A histidine on a strand of the target, a PTS sugar transporter subunit IIA from Deferribacterales, marks the binding site, together with a valine-bearing loop and a helix of aliphatic and basic side chains. The binder is a helical minibinder of 67 residues. All structures and binding effects described here are computed, not measured.

Target: MNLSDYIDGERVILSLSSQDKDSAIREMVSFLDGKNALSDAESALKALFEREKLGSTGVGEEIAIPHAKLAIDDLVMLMAFSEGLPFQSADGKDVKILFLVLAPEKQMNLHLKTLAKISRLVKATDFRDRVLGAKSAQEVCLILREEEQKL

Starting binder: SIEEFMRNAIEIVDNADTVEILRKVYRKYLRMLPKLTAFPFAMLRLVLSEVKPYLDEQAEKEKAANQ

Computed backbone of the complex, before any changes:
């Protein structure tokens, strides 16, 4: 699977207006709903909050991966960016890059592969450093495609 | 290094082609996880938190299939 197949220019929020974790998750879900990417925005929001209660999805290096499993047929993904968002991350740093992942509950291995791919992208490529300098959704998508090809 | 070791663990999870391989990876790296705090370990912790429910589901399917 390729992250660049799920994240196009319609799946990027270049600058979140939210200033905290809960508001950011709501803003991301509202964005996807406005793009007709969700059949049930309230169900997605509830699942994301319930997962977050089990432990922060802020994984350090200014990255968070808010995620949940839903009764859907395929992945729904979104990238969002912030200047620095409190997220109770593992290393105590504020979050600048968010990967929202909604995974089909009937395809359990797809969820795992998505999380693993994000980890490899961040640590084995120049993705993080390049994307923090991006000036458009189109540039984010180009960087994602280019860096993912290196994996 | 420990960071490289943990990155390899995540890669093995990504490429696991059988439940048995994934079970071995889960058990092996779960034992090391509480002692480590850097980013690769945070990602591994996140990945392993999703691996366990998946393995539990597969074990129940195997039990049902064997009567």
């Amino acid at each position: 699977m390729n992250l660049s197949d799920y994240i196009d220019g319609e799946r990027v929020i270049l600058s979140l207006s939210s200033q905290d974790k809960d508001s950011a998750i709501r803003e991301m879900v509202s964005f996807l709903d406005g793009k007709n990417a969700l059949s049930d925005a309230e169900s997605a929001l509830k699942a994301l909050f319930e997962r977050e209660k089990l432990g922060s999805t802020g994984v350090g290096e200014e990255i968070a991966i808010p995620h949940a499993k839903l009764a859907i047929d395929d992945l729904v993904m979104l990238m969002a960016f912030s200047e620095g968002l409190p997220f109770q991350s593992a290393d105590g740093k504020d979050v600048k890059i968010l990967f929202l992942v909604l995974a089909p509950e009937k395809q359990m291995n797809l969820h795992l592969k998505t999380l693993a791919k994000i980890s490899r992208l961040v640590k084995a490529t120049d993705f993080r450093d390049r994307v923090l300098g991006a000036k458009s959704a189109q540039e984010v998508c180009l960087i994602l495609r280019e860096e993912e090809q290196k994996l | 290094s420990i960071e490289e070791f943990m990155r390899n663990a995540i890669e093995i999870v990504d490429n696991a082609d059988t439940v048995e391989i994934l079970r071995k990876v889960y058990r092996k790296y779960l034992r090391m996880l509480p002692k480590l705090t850097a980013f690769p370990f945070a990602m591994l912790r996140l990945v392993l938190s999703e691996v366990k429910p998946y393995l539990d589901e597969q074990a129940e399917k195997e039990k049902a299939a064997n009567q």

Mutations always refer to the binder. Each variant is made from, and compared with, the parent sequence, meaning the best design so far.

The first variant combines L46V and Y54M in helix 3, where L46 rests on target T57, V59, I65 and H67, and Y54 on target M108. Following these mutations, the modelled complex is less stable. No reliable pose emerges, and either change could be responsible.

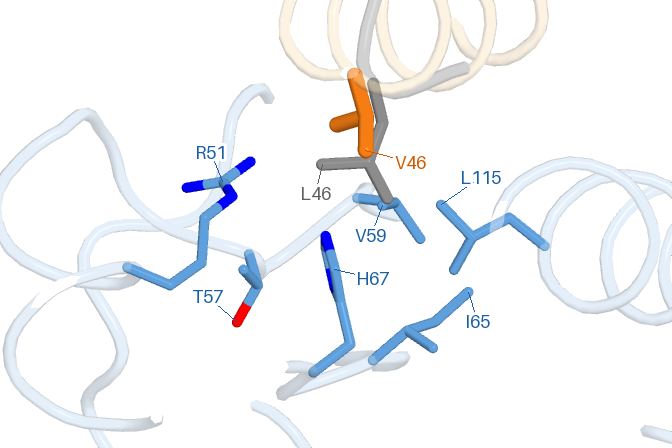
L46V, with the old side chain in gray, the new in orange, and target residues including V59, I65 and H67 in blue. Throughout, dashed lines are the polar contacts of just the one model drawn; the discussion ignores those that don't recur across predictions.

L22D alters a helix 2 leucine that grazes target L112, and V47L a valine lying against target L115. Predicted affinity after the pair is reduced. The pose is uncertain, though a charge near nonpolar surface or crowding at L115 could each contribute.

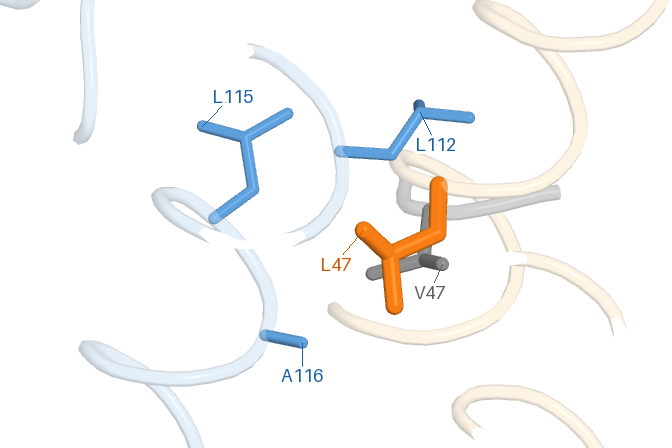
V47L beside target L112, L115 and A116.

F39Y and V51Y put tyrosines where F39 meets target V59, E61, V122 and K123, and V51 meets target L112. In the model, this variant seems to bind less strongly than the parent sequence. It cannot be placed with confidence, so excess bulk is only a guess.

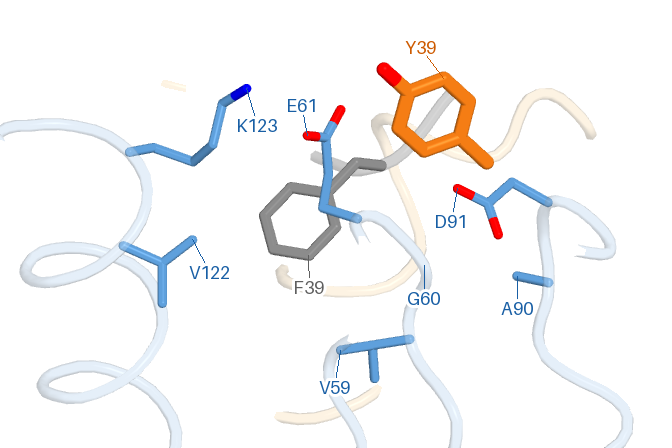
F39Y, overlaid on the earlier pose, near target V59, E61 and K123.

S49M lengthens a helix 3 side chain that only brushes target R51. Per the model, it probably does not alter affinity, and it is not kept. Methionine reaches target R51 and L54, but the pose shifts and binder E50 loses its salt bridge to R51, perhaps cancelling the gain.

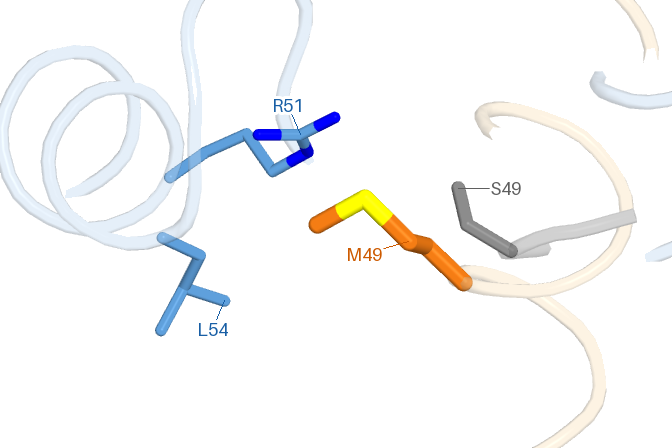
S49M beside target R51 and L54.

F39Y returns with V47A, which trims the valine touching target L115. This variant's affinity is estimated to be lower than that of the parent sequence, still the starting design. There is no dependable pose to explain why.

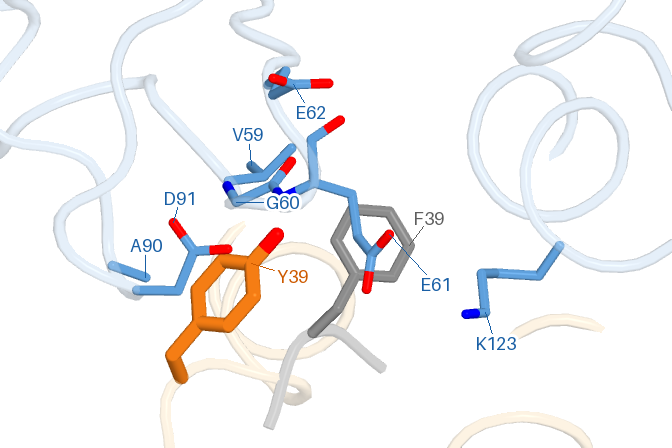
F39Y from this pair, overlaid on the earlier pose, near target V59, E61 and K123.

F39P removes the aromatic ring from target V59, E61, V122 and K123. With this mutation, recognition of the target is predicted to improve greatly, and the variant becomes the parent sequence. Proline sits against target loop residues A90 and D91. Binder E11 gains a salt bridge to target R120 and binder V13 reaches target L112, although binder E50 loses its polar bonds to target R51 and H67. Proline suits the beginning of a helix and may let the binder settle more favorably.

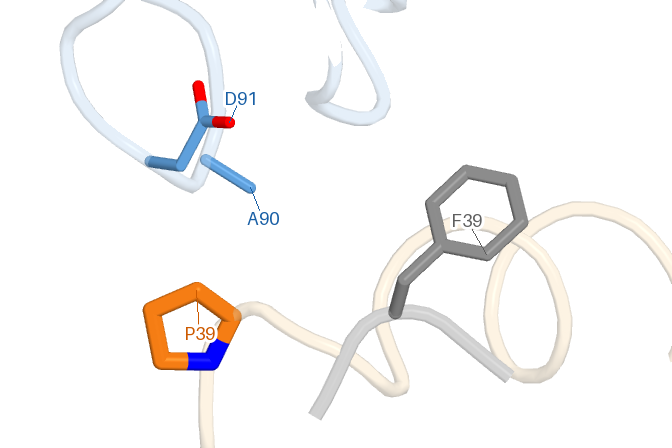
F39P at target A90 and D91, with the old binder overlaid on the new pose.

E11D shortens the acid paired with target R120, while L46A cuts back the leucine on target T57, V59, H67 and L115. Following both, the computed complex is far less stable. D11 keeps the salt bridge, whereas A46 scarcely reaches V59, so lost nonpolar packing is the likelier cause, though the mutations are not separated.

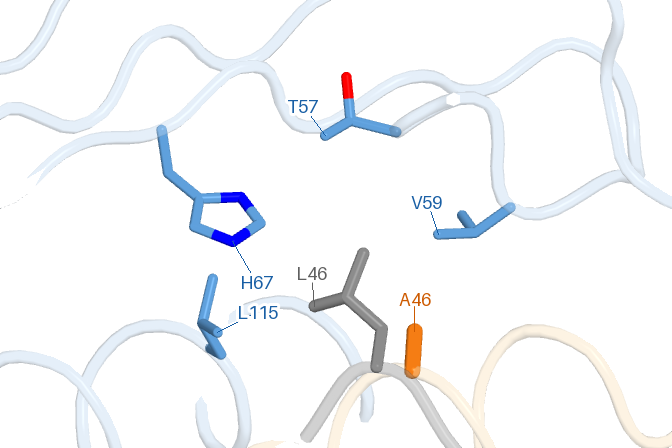
L46A facing target T57, V59, H67 and L115.

A16D changes a loop residue whose backbone hydrogen-bonds to target K113, and P39Y replaces the proline on target A90 and D91. Expected affinity after these mutations is reduced. D16 loses the hydrogen bond, while Y39 keeps both neighbors and adds target G60. The missing bond or the loss of proline's rigidity could account for it.

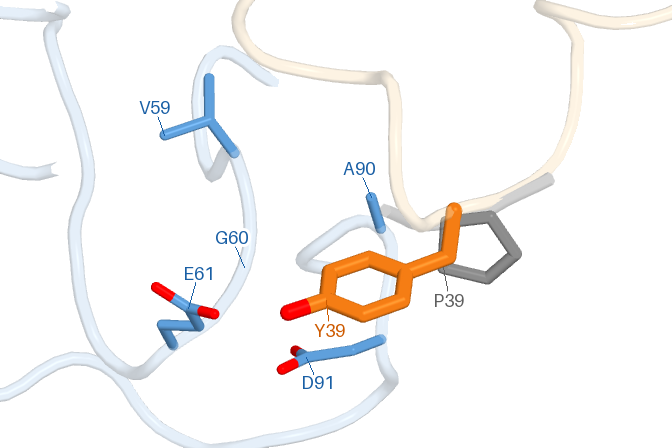
P39Y near target G60, A90 and D91.

P53I and E57T lie late in helix 3, where P53 skims target M108 and E57 leans on it. The variant appears, by prediction, to bind far less strongly than the parent sequence. Both new residues touch M108, so the contacts do not explain the drop.

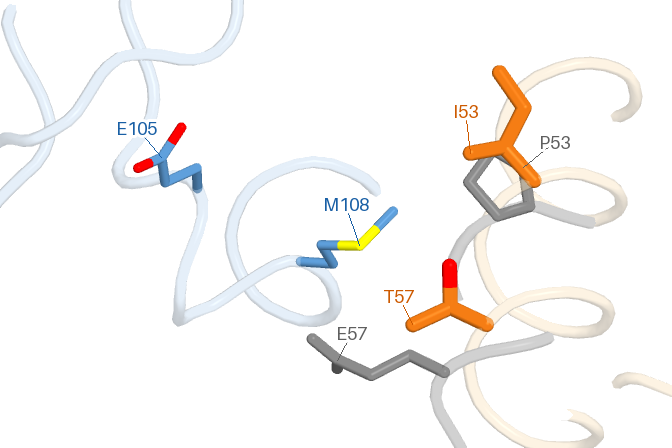
P53I and E57T near target E105 and M108.

M43P replaces a methionine spanning target V59, I65, S119 and V122. Per the model, it probably lowers affinity. Proline retains only V59, suggesting that the longer side chain's reach is useful in this parent sequence.

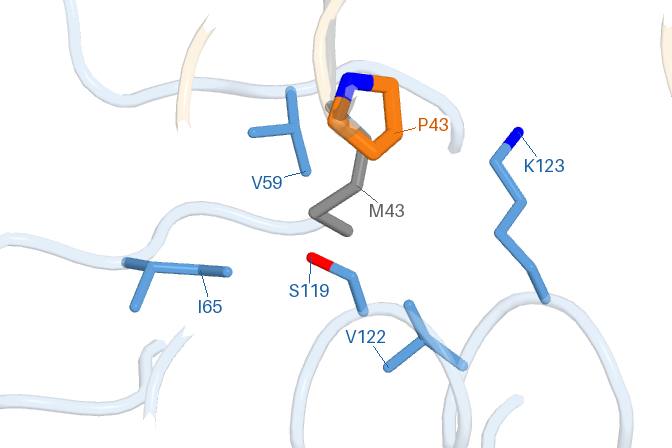
M43P among target V59, I65, S119 and V122.

I10L reshapes a helix 1 side chain touching target A116 and R120. Affinity is estimated to be close to that of the parent sequence, which stays in place. Leucine trades A116 for target S119, and binder M6 and P40 engage target K123. Losing binder E11's salt bridge may offset those additions.

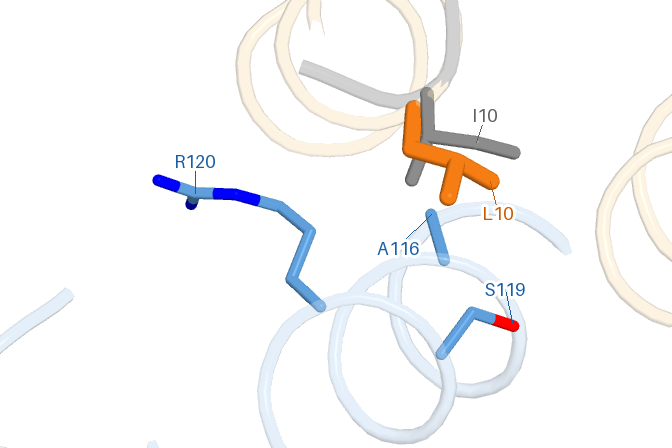
I10L beside target A116, S119 and R120.

The same I10L is next paired with L48M, at a helix 3 position without lasting target contact. With both made, recognition is predicted to improve, and both are carried forward. L10 again meets target S119 and R120, and M48 still has no stable partner. Since I10L alone is neutral, L48M seems to tip the balance, possibly through packing within the binder.

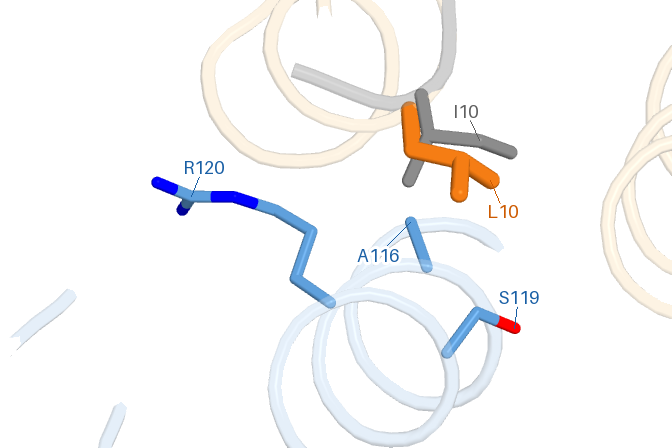
I10L in the double mutant, beside target A116, S119 and R120.

D14L removes a helix 1 acid that forms salt bridges with target K117 and R120 and a backbone hydrogen bond with target K113. Following this mutation, the modelled complex is less stable. Leucine keeps the backbone bond and touches both lysines, but a greasy group probably suits this charged patch poorly.

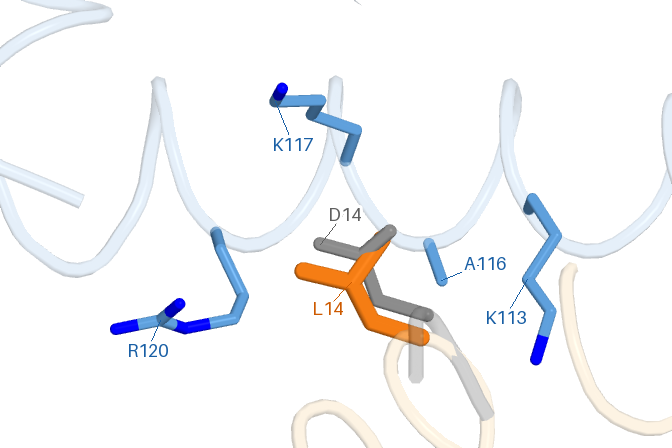
D14L among target K113, K117 and R120.

D14E lengthens that same acid between target K117 and R120. Predicted affinity afterward is essentially unchanged, and D14 stays. Glutamate preserves both salt bridges and the backbone bond, so the patch apparently tolerates the extra length.

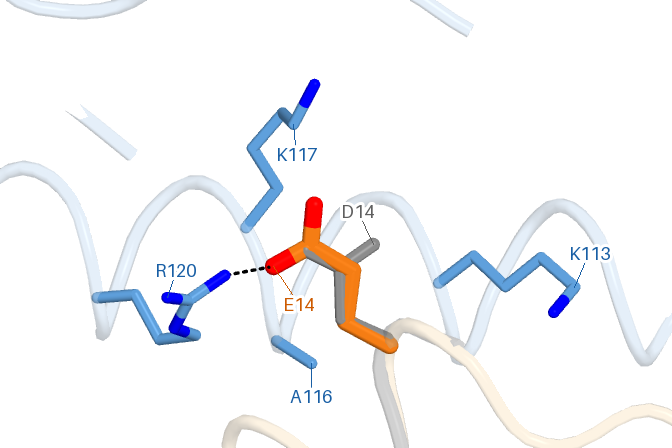
D14E among target K113, K117 and R120.

I2A, at a helix 1 position with no persistent target contact, accompanies M43P, where methionine now touches target V59, I63, S119, V122 and K123. In the model, this variant seems to bind more strongly, and it becomes the parent sequence. A2 stays off the interface, P43 touches V59 and K123, and binder L46 regains target I65. The contacts do not readily explain the contrast with M43P alone. I2A may be responsible, or the inherited L10 and M48 may change what position 43 needs.

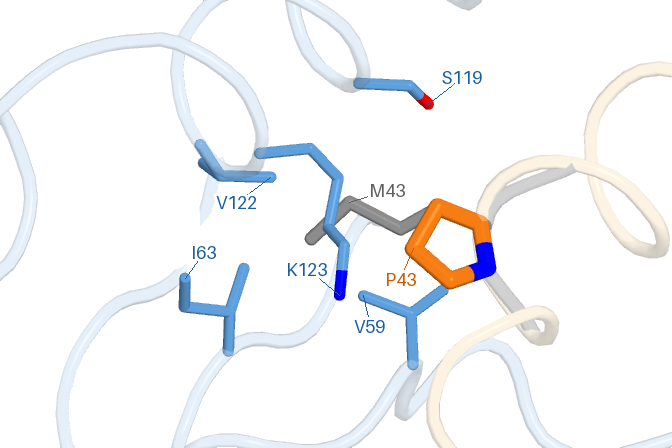
M43P near target V59, I63, S119 and K123.

D14K reverses the charge paired with target K117 and R120. Per the model, it probably leaves affinity about the same, and it is not adopted. Lysine only rests against K117, but binder E11 and D17 form salt bridges with target R120 and K113, respectively. These neighboring acids may compensate, which is not seen with leucine here.

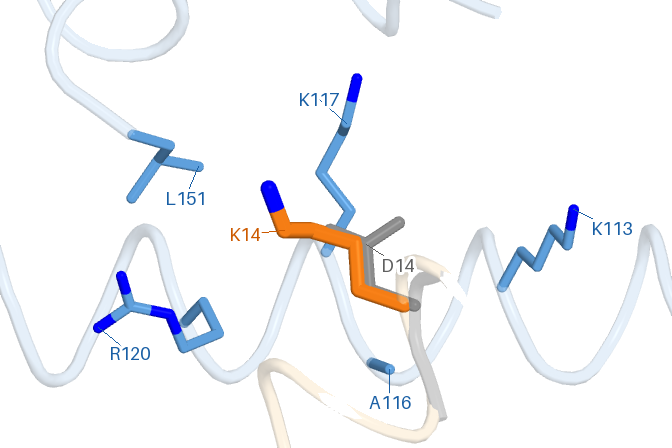
D14K among target K113, K117 and R120.

The best design carries I2A, I10L, F39P, M43P and L48M. It is predicted to bind far better than the start, with a confidently modelled interface.

Final binder: SAEEFMRNALEIVDNADTVEILRKVYRKYLRMLPKLTAPPFAPLRLVMSEVKPYLDEQAEKEKAANQ

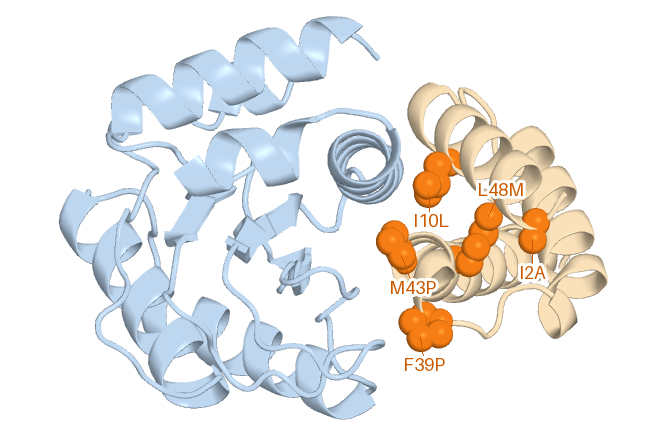
The final complex, with the target pale blue, the binder pale orange, and side chains that differ from the start as orange spheres.

The predictions favor a binder whose helix 3 carries the core of the interface. The clearest preference is for proline over an aromatic residue at position 39, against target A90 and D91. Leucine at 46 covers target T57, V59, I65 and H67, and both variants that shrink it fare worse, though each has another mutation. Binder E50, never varied, pairs with target R51 and H67. Binder V47, V51 and Y54 cover the nonpolar stretch of target M108, L112 and L115. They are best left alone, as are binder P53 and E57, although that evidence also comes from paired mutations. Proline at 43 is favored only in combination.

On helix 1, the predictions accept leucine or isoleucine at 10, near target R120. They favor a charged side chain over leucine at 14, with acids there or nearby to meet target K113, K117 and R120. Added contact alone, as with methionine at binder position 49, should not be expected to strengthen binding.